Sequence variants of an antibody Fv against a putative Se/S carrier protein

The target was the putative Se/S carrier protein-like domain-containing protein from Bacillota.

Target sequence: MRPKKLQCVVTFQTTTEAMTFEKVAKAAGLSGRIIPLPRAIAAGCGLAWKEDPKYRVLLERLINEHNLVYNKIYELVI

Starting Fv, numbered sequentially along each chain: VH: QITLKESGPTLVKPTQTLTLTCTVSGFSVEDQNVHWIRQPPGKALEWLGVIGIFNIKKYNAAFMSRLTITKDNSKNQVVLTMNNMDPVDTATYYCARTGDKPFAFAYWGQGTLVTVSS VL: DIQMTQSPSSLSASVGDRVTITCKASQDIYEFLAWYQQKPGKAPKLLIYDADTRATGVPDRFSGSGYGTDFTFTISSLQPEDIATYFCQQTLFYPLTFGQGTKLEIK

The two are predicted to dock like this:
Amino acid sequence: MRPKKLQCVVTFQTTTEAMTFEKVAKAAGLSGRIIPLPRAIAAGCGLAWKEDPKYRVLLERLINEHNLVYNKIYELVI
Amino acid sequence: QITLKESGPTLVKPTQTLTLTCTVSGFSVEDQNVHWIRQPPGKALEWLGVIGIFNIKKYNAAFMSRLTITKDNSKNQVVLTMNNMDPVDTATYYCARTGDKPFAFAYWGQGTLVTVSS
Amino acid sequence: DIQMTQSPSSLSASVGDRVTITCKASQDIYEFLAWYQQKPGKAPKLLIYDADTRATGVPDRFSGSGYGTDFTFTISSLQPEDIATYFCQQTLFYPLTFGQGTKLEIK
């Protein structure tokens, strides 16, 4: 079992928001990925973007530069 | 195998417009950002700009008044157009893309030297 | 714009020497710094990213360190094939900016 680590988790309201975020992040060279929404955040179906916390500054830049739509950014041990 | 290759004229007269084409292989210009970077002889690299997914563009403010970057998805090409060339624009021009880390350029074209002179 | 200042501008060393090059950013760039090697007539080759992480296939003698504004690149034991110009680049803000380079020669 892989040890859990602190991760940067971006949440979304829609699949379209998540997929758009993924495309922009990957094109910029980020190695994060889409994951199922962690249980700690909310009930229900959903997608989130998981990223190494050191790249949070870059994620925030990409959000601003591309006007990306998201719900919230968390730092969680997962 | 990811490759990028620049092509276009090697000699341009002052005031003329430079057009360079970056032809890529091993990835789609629809899915990746492609950057243009130049290097005047004996001087530092200068980032010119980027064209990315969704046709999103960003230009270095120092060049943006005369710089246009476009792409042709069907040909897998990115095109640099720079108006009003001057001898100080003499440089080797590269297209480049990132690897698996943001804004660090793991893949470069071989570069093309463009000389601007009378 | 973030200015990247390298020192020294040139350096002469013997095979086997430890070589150190520094790079200073005009504002905080955290660890977002890359190092490149460029041989005459060739495109830059990425050696180090995120200040201290070697790119794939880069020999262990190349290393980097630093955080914030002050960064160091080291060749632990200089080899003849290491003759090149070395550049730093900040990878955080547009416009992306590069150091002026350090020309390394074997004496």
């Amino acid at each position: 079992m892989r040890p859990k680590k602190l991760q940067c988790v971006v949440t979304f309201q829609t699949t379209t928001e998540a997929m758009t975020f993924e495309k922009v992040a990957k094109a910029a060279g980020l190695s994060g990925r889409i994951i199922p929404l962690p249980r700690a955040i909310a009930a229900g179906c959903g997608l989130a973007w998981k990223e190494d916390p050191k790249y949070r500054v870059l994620l925030e830049r990409l959000i601003n530069e591309h006007n990306l739509v998201y719900n919230k950014i968390y730092e969680l041990v997962i | 195998q990811i490759t990028l290759k620049e092509s276009g004229p090697t000699l341009v007269k002052p005031t003329q417009t430079l057009t360079l084409t970056c032809t890529v292989s091993g990835f789609s210009v629809e899915d990746q950002n492609v950057h243009w970077i130049r290097q005047p002889p004996g001087k530092a690299l200068e980032w010119l700009g980027v064209i990315g997914i969704f046709n999103i563009k960003k230009y270095n403010a120092a060049f943006m008044s005369r710089l246009t970057i476009t792409k042709d998805n069907s040909k897998n090409q990115v095109v640099l157009t720079m108006n009003n060339m001057d001898p100080v624009d003499t440089a080797t021009y590269y297209c480049a893309r990132t690897g698996d880390k943001p804004f660090a350029f793991a893949y470069w074209g071989q570069g093309t030297l463009v000389t601007v002179s009378s | 714009d973030i200015q990247m200042t390298q020192s020294p501008s040139s350096l002469s060393a013997s095979v086997g020497d430890r070589v150190t090059i520094t790079c200073k950013a005009s504002q905080d760039i955290y660890e977002f710094l890359a190092w490149y090697q460029q041989k005459p007539g060739k495109a830059p080759k990425l050696l180090i990213y995120d200040a201290d992480t070697r790119a794939t296939g880069v020999p262990d003698r190349f290393s980097g360190s630093g955080y914030g504004t002050d960064f160091t690149f080291t060749i632990s034991s200089l080899q003849p094939e290491d003759i090149a110009t070395y550049f730093c680049q900040q990878t955080l803000f547009y416009p992306l900016t590069f150091g002026q380079g350090t020309k390394l020669e074997i004496k």

All structures and effects on binding described here were predicted by computer, and none was measured experimentally.

Round 1. Heavy-chain I53S was expected to hurt binding, and the starting design remained the incumbent. In CDR-H2, I53 had rested against K23, V24 and A27 on a target helix. The serine variant could not be placed reliably, but its short, polar side chain was probably a poor substitute on this largely aliphatic surface.

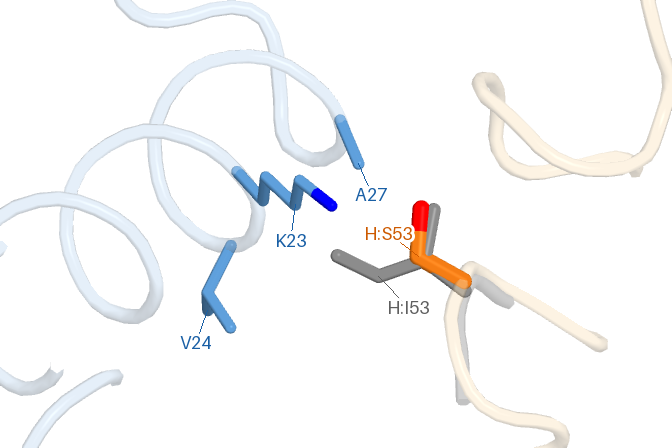
Heavy-chain I53S overlaid on the incumbent's pose, with the old side chain in gray, the new one in orange and target K23, V24 and A27 in blue. The close-ups each come from a single predicted structure, whose polar contacts are dashed; a bond that most other predictions lack is treated as absent in the text.

Round 2. Heavy-chain D31V/Q32E with light-chain F32L was expected to hurt greatly. The two CDR-H1 residues had only grazed the target around A27, whereas light-chain F32 in CDR-L1 had lain against target Y55 and L58. No dependable complex emerged. Losing the aromatic ring may have mattered, although its effect could not be separated from the other changes.

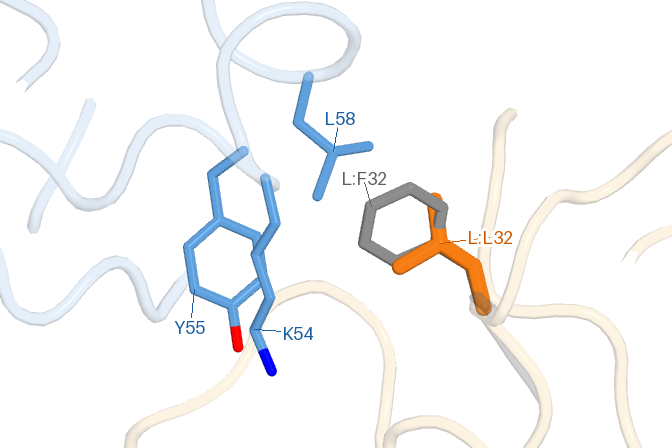
Light-chain F32L overlaid on the incumbent's pose, with target K54, Y55 and L58.

Round 3. Heavy-chain G52F was expected to help, and the variant became the incumbent. Glycine had made no consistent contact from this CDR-H2 position, while phenylalanine reached target H66. Heavy-chain D31 also gained a salt bridge to target K23. The added ring plausibly filled unused space beside the histidine.

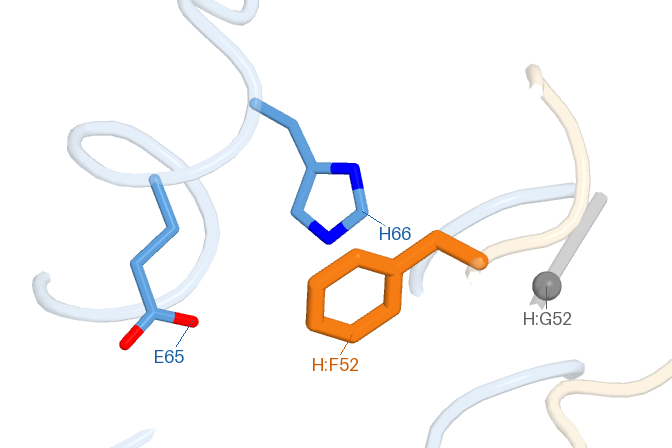
Heavy-chain G52F with target E65 and H66.

Round 4. In CDR-H3, heavy-chain G99L was expected to hurt severely. G99 had been in marginal contact with target G29, and the variant's position on the target was uncertain. So small a contact did not explain the loss. The loop may have needed glycine's conformational freedom or lacked room for leucine.

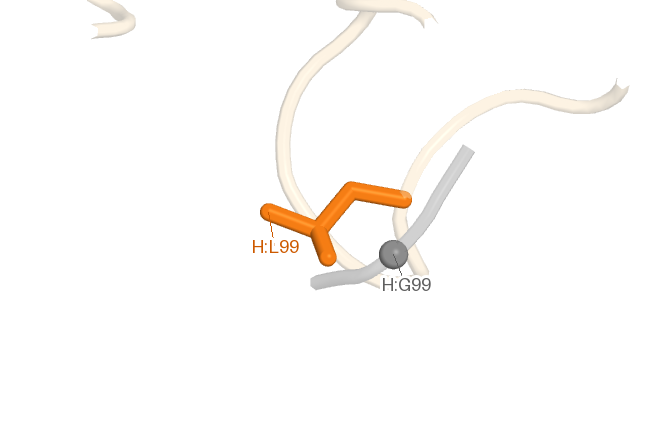
Heavy-chain G99L, with no target residue near enough to be drawn.

Round 5. Heavy-chain E30D was expected to make little difference and was not retained. Both acidic residues only brushed target K23 from CDR-H1, consistent with a peripheral position. Light-chain Y94 lost its contact with target R61 at no apparent cost.

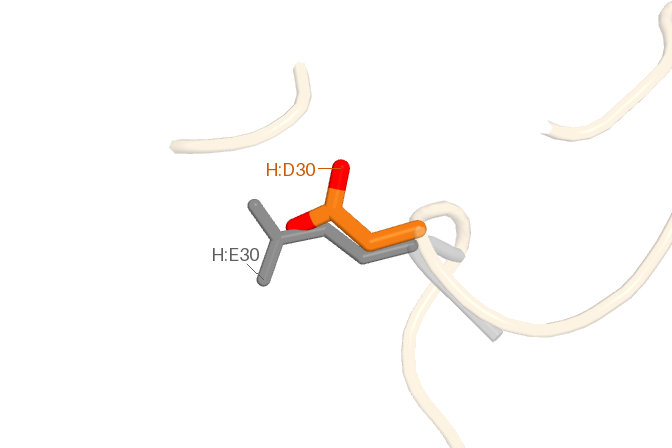
Heavy-chain E30D, with no target residue within drawing range.

Round 6. Together, heavy-chain N33I/F54Y/P102L were expected to hurt. I33 stayed against target A27 but lost asparagine's hydrogen bond to its backbone, and Y54 contacted target T20 and V24 but no longer K23. In CDR-H3, L102 gave up proline's packing against target G29, L30 and L58 and took over the backbone hydrogen bond to G29 from heavy-chain K101. Heavy-chain K101 and F103 found new contacts along that target loop, while the salt bridge from heavy-chain D31 disappeared. No single change could be blamed.

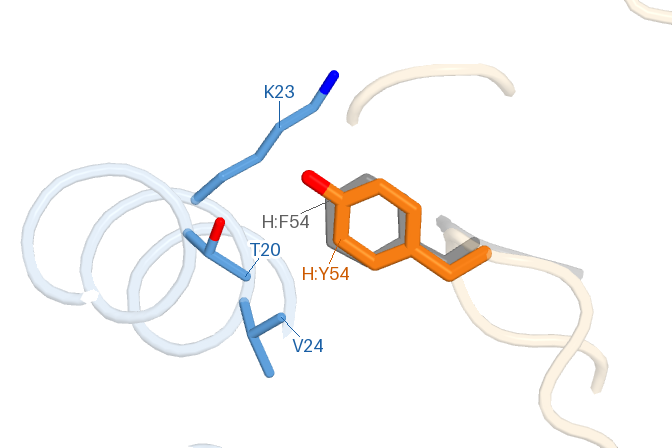
Heavy-chain F54Y with target T20, K23 and V24.

Round 7. Heavy-chain K101T/P102Y with light-chain L92K was expected to hurt substantially. In the incumbent, K101 had bonded to the backbone of target G29, and P102 had fitted against target G29, L30 and L58. L92 in CDR-L3 had also met L58, with its backbone bonded to target R61. The variant had no reliable binding geometry. Crowding by tyrosine and repulsion between lysine and R61 were both possible causes.

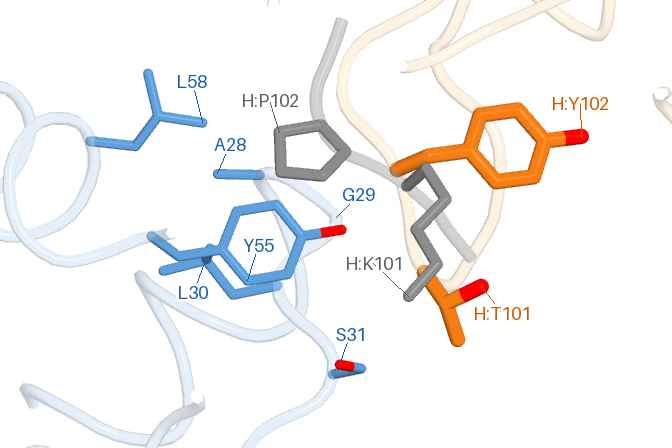
Heavy-chain K101T/P102Y with target A28, G29, L30, S31, Y55 and L58.

Round 8. The CDR-L3 changes, light-chain L92Q/F93I/Y94F, were expected to hurt greatly. L92 had engaged target L58 and R61, F93 had skimmed R61, and Y94 had lain along R61 and E65. The new contacts could not be assigned with confidence. A polar glutamine beside L58, or removal of the tyrosine hydroxyl near charged residues, may have contributed.

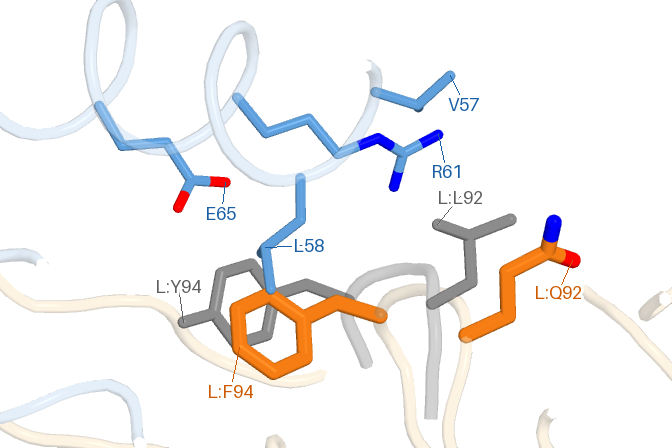
Light-chain L92Q/Y94F with target V57, L58, R61 and E65.

Round 9. Heavy-chain N33R/I56Y/F103L, spanning all three heavy-chain CDRs, was expected to hurt severely. N33 had hydrogen-bonded to the backbone of target A27, while I56 and F103 had contacted target H66 and R61, respectively. No trustworthy arrangement was obtained. The larger arginine and tyrosine may have been hard to accommodate, but neither was tested alone.

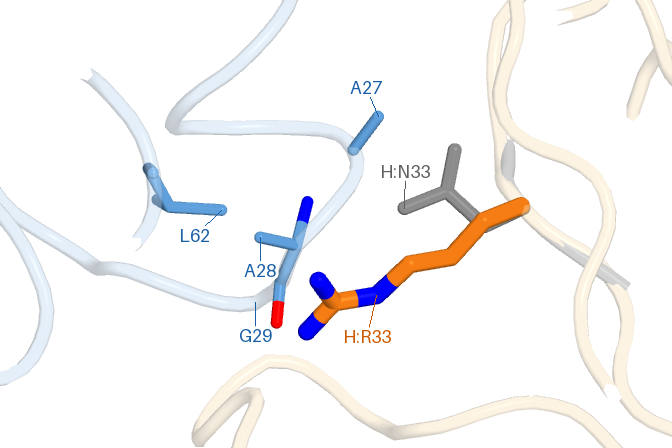
Heavy-chain N33R overlaid on the incumbent's pose, with target A27, A28, G29 and L62.

Round 10. With heavy-chain T98S, binding was expected to stay about the same, and the incumbent stood. Threonine and serine both made only glancing contact with target A27, A28 and G29, suggesting that the methyl group at this CDR-H3 position contributed little.

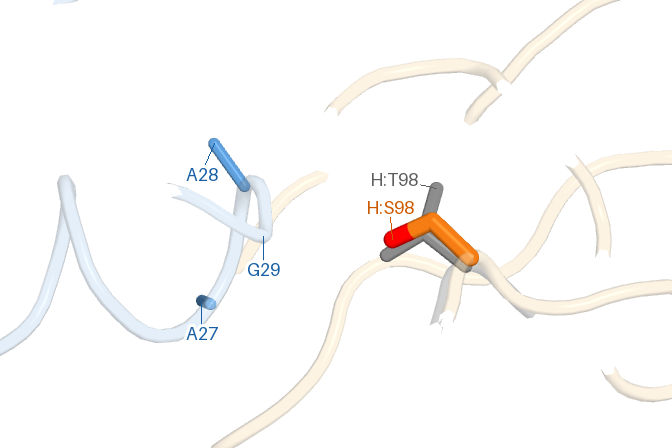
Heavy-chain T98S with target A27, A28 and G29.

Round 11. Light-chain F93Y was expected neither to help nor to hurt and was not carried forward. Either ring made only slight contact with target R61, and the added hydroxyl apparently found no partner on the target.

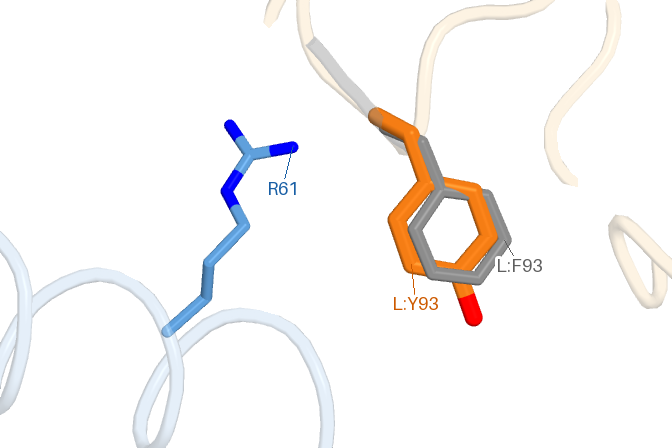
Light-chain F93Y with target R61.

Round 12. Combining heavy-chain I56P/F103W with light-chain Y94R was expected to hurt. I56 had adjoined target H66, F103 had met target R61, and Y94 had covered target R61 and E65. The variant's placement remained unresolved. Proline could have distorted CDR-H2, and tryptophan or arginine could have fitted poorly beside R61, but these effects were not distinguishable.

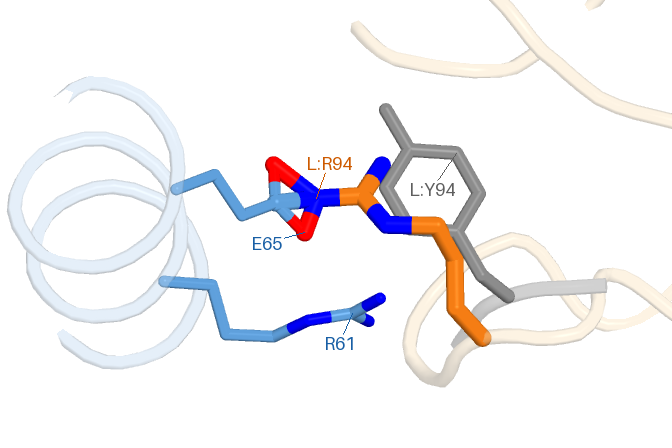
Light-chain Y94R with target R61 and E65.

Round 13. Heavy-chain F54D was expected to help and entered the incumbent. Phenylalanine had lain across target T20, K23 and V24, whereas aspartate sat against target H66 and hydrogen-bonded to it. Heavy-chain F103 lost its packing against target R61. A smaller side chain that engaged H66 appeared to suit this CDR-H2 position better than the ring.

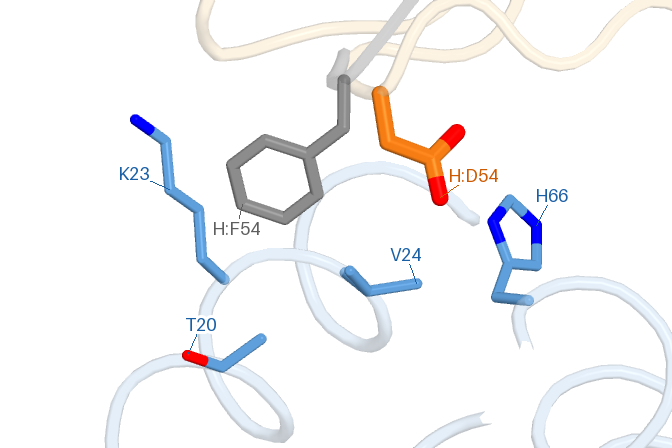
Heavy-chain F54D with target T20, K23, V24 and H66.

Round 14. The CDR-H3 changes, heavy-chain T98N/P102I/F103P, were expected to help, and all three were kept. N98 hydrogen-bonded to the backbone of target A28, which threonine had only grazed. I102 replaced proline's packing with the backbone bond to target G29 previously made by heavy-chain K101. P103 settled against G29, and K101 now bonded to target S31. Light-chain Y30 gained contact with target V57, while heavy-chain I56 left target H66 and light-chain Y94 lost a hydrogen bond to target E65. Closer pairing with the target backbone may have driven the gain, but no change was isolated, and the same shift of the G29 bond had accompanied a loss in round 6.

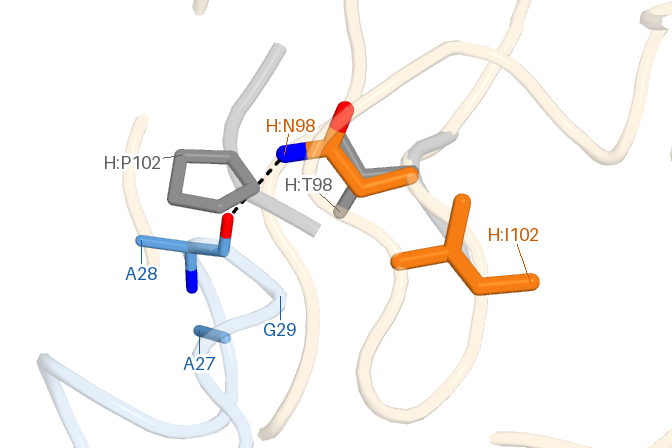
Heavy-chain T98N/P102I with target A27, A28 and G29, the previous binder overlaid on the new pose.

Round 15. Heavy-chain P103N was expected to hurt greatly. Asparagine contacted target L58 instead of G29, and heavy-chain K101 lost its backbone hydrogen bond to target S31. Target K54 also lost both its contact with light-chain E31 and its salt bridge to light-chain D50. These dispersed losses suggested that proline's rigidity supported the remodelled CDR-H3 and, indirectly, the light-chain contacts.

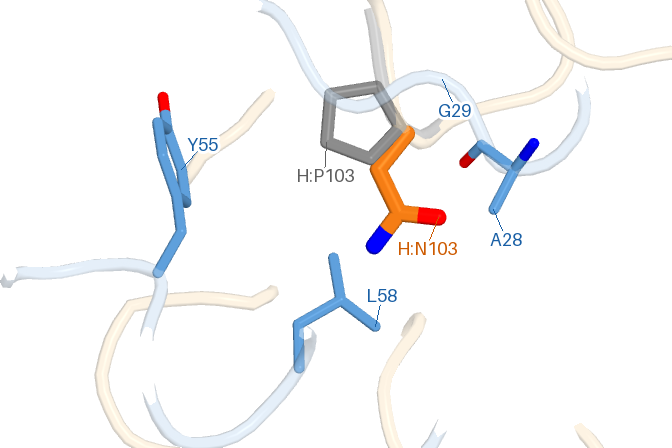
Heavy-chain P103N with target A28, G29, Y55 and L58.

Round 16. Little effect was expected from light-chain E31D, so the incumbent was kept. Glutamate in CDR-L1 had rested against target K54, and aspartate formed a salt bridge with it. The new pair may have added little because light-chain D50 already matched that charge.

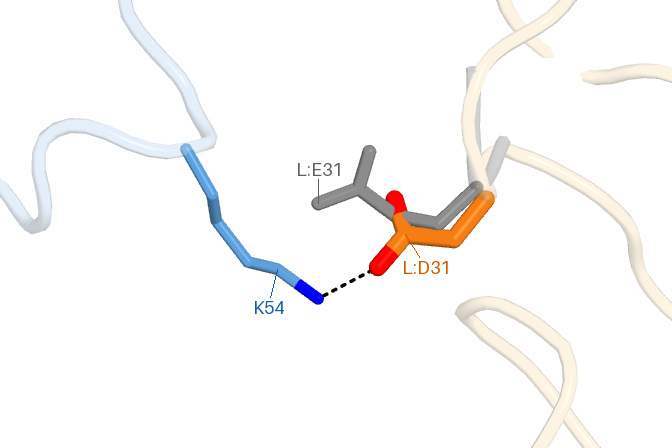
Light-chain E31D with target K54.

Round 17. Heavy-chain D54L was expected to leave binding essentially unchanged and was not adopted. Leucine lost the hydrogen bond to target H66 but stayed against it and also reached target V24, while heavy-chain I56 regained contact with H66. Nonpolar packing apparently compensated, implying that the benefit in round 13 did not require a negative charge.

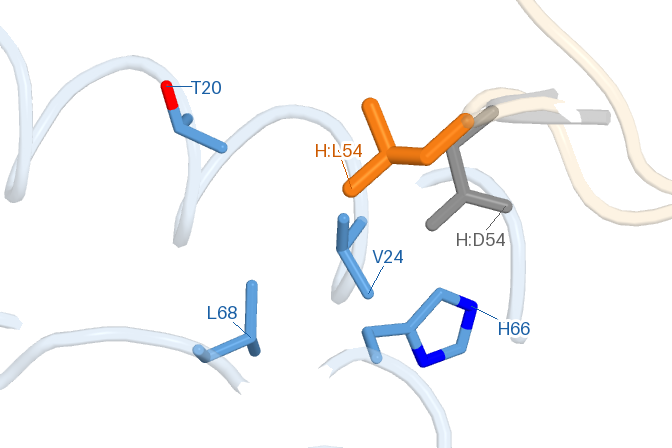
Heavy-chain D54L with target T20, V24, H66 and L68.

The best design overall was the incumbent from round 14, carrying heavy-chain G52F/F54D/T98N/P102I/F103P and the starting light chain. Together these changes were expected to help greatly relative to the start, and the interface was predicted with confidence.

Final Fv: VH: QITLKESGPTLVKPTQTLTLTCTVSGFSVEDQNVHWIRQPPGKALEWLGVIFIDNIKKYNAAFMSRLTITKDNSKNQVVLTMNNMDPVDTATYYCARNGDKIPAFAYWGQGTLVTVSS VL: DIQMTQSPSSLSASVGDRVTITCKASQDIYEFLAWYQQKPGKAPKLLIYDADTRATGVPDRFSGSGYGTDFTFTISSLQPEDIATYFCQQTLFYPLTFGQGTKLEIK

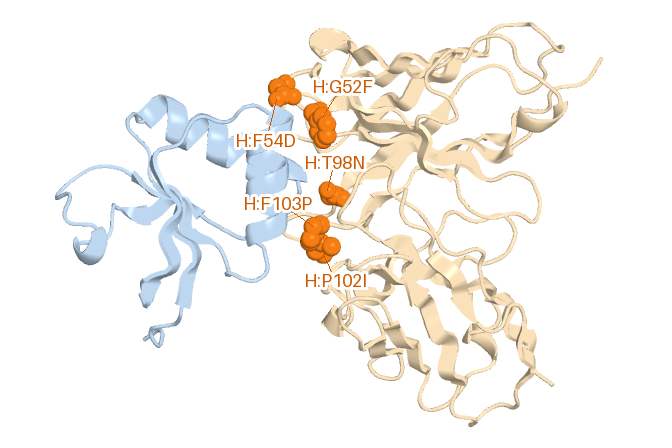
The final complex, with the target in pale blue, the binder in pale orange and side chains that differ from the start as orange spheres.

On the target helices, the predictions favored a hydrophobic side chain at heavy-chain 53 against target K23, V24 and A27, and an aromatic ring at heavy-chain 52 against target H66. At heavy-chain 54, aspartate and leucine both reached H66 and served about equally. Along target A28 to S31, the preferred CDR-H3 relied on hydrogen bonds involving the backbone, with heavy-chain N98, I102 and P103 favored as a set and glycine retained at 99. The light chain supplied aromatic or hydrophobic F32, L92 and Y94 against target Y55, L58, R61 and E65, although these positions were varied only in combinations. Acidic heavy-chain D31 and light-chain D50 paired with target K23 and K54, respectively.

The predictions disfavored serine at heavy-chain 53, leucine at 99 and asparagine in place of P103, as well as every combination that replaced heavy-chain N33 or light-chain F32, L92 or Y94. Conservative changes at heavy-chain 30 and light-chain 31 and 93 were tolerated but offered no expected gain.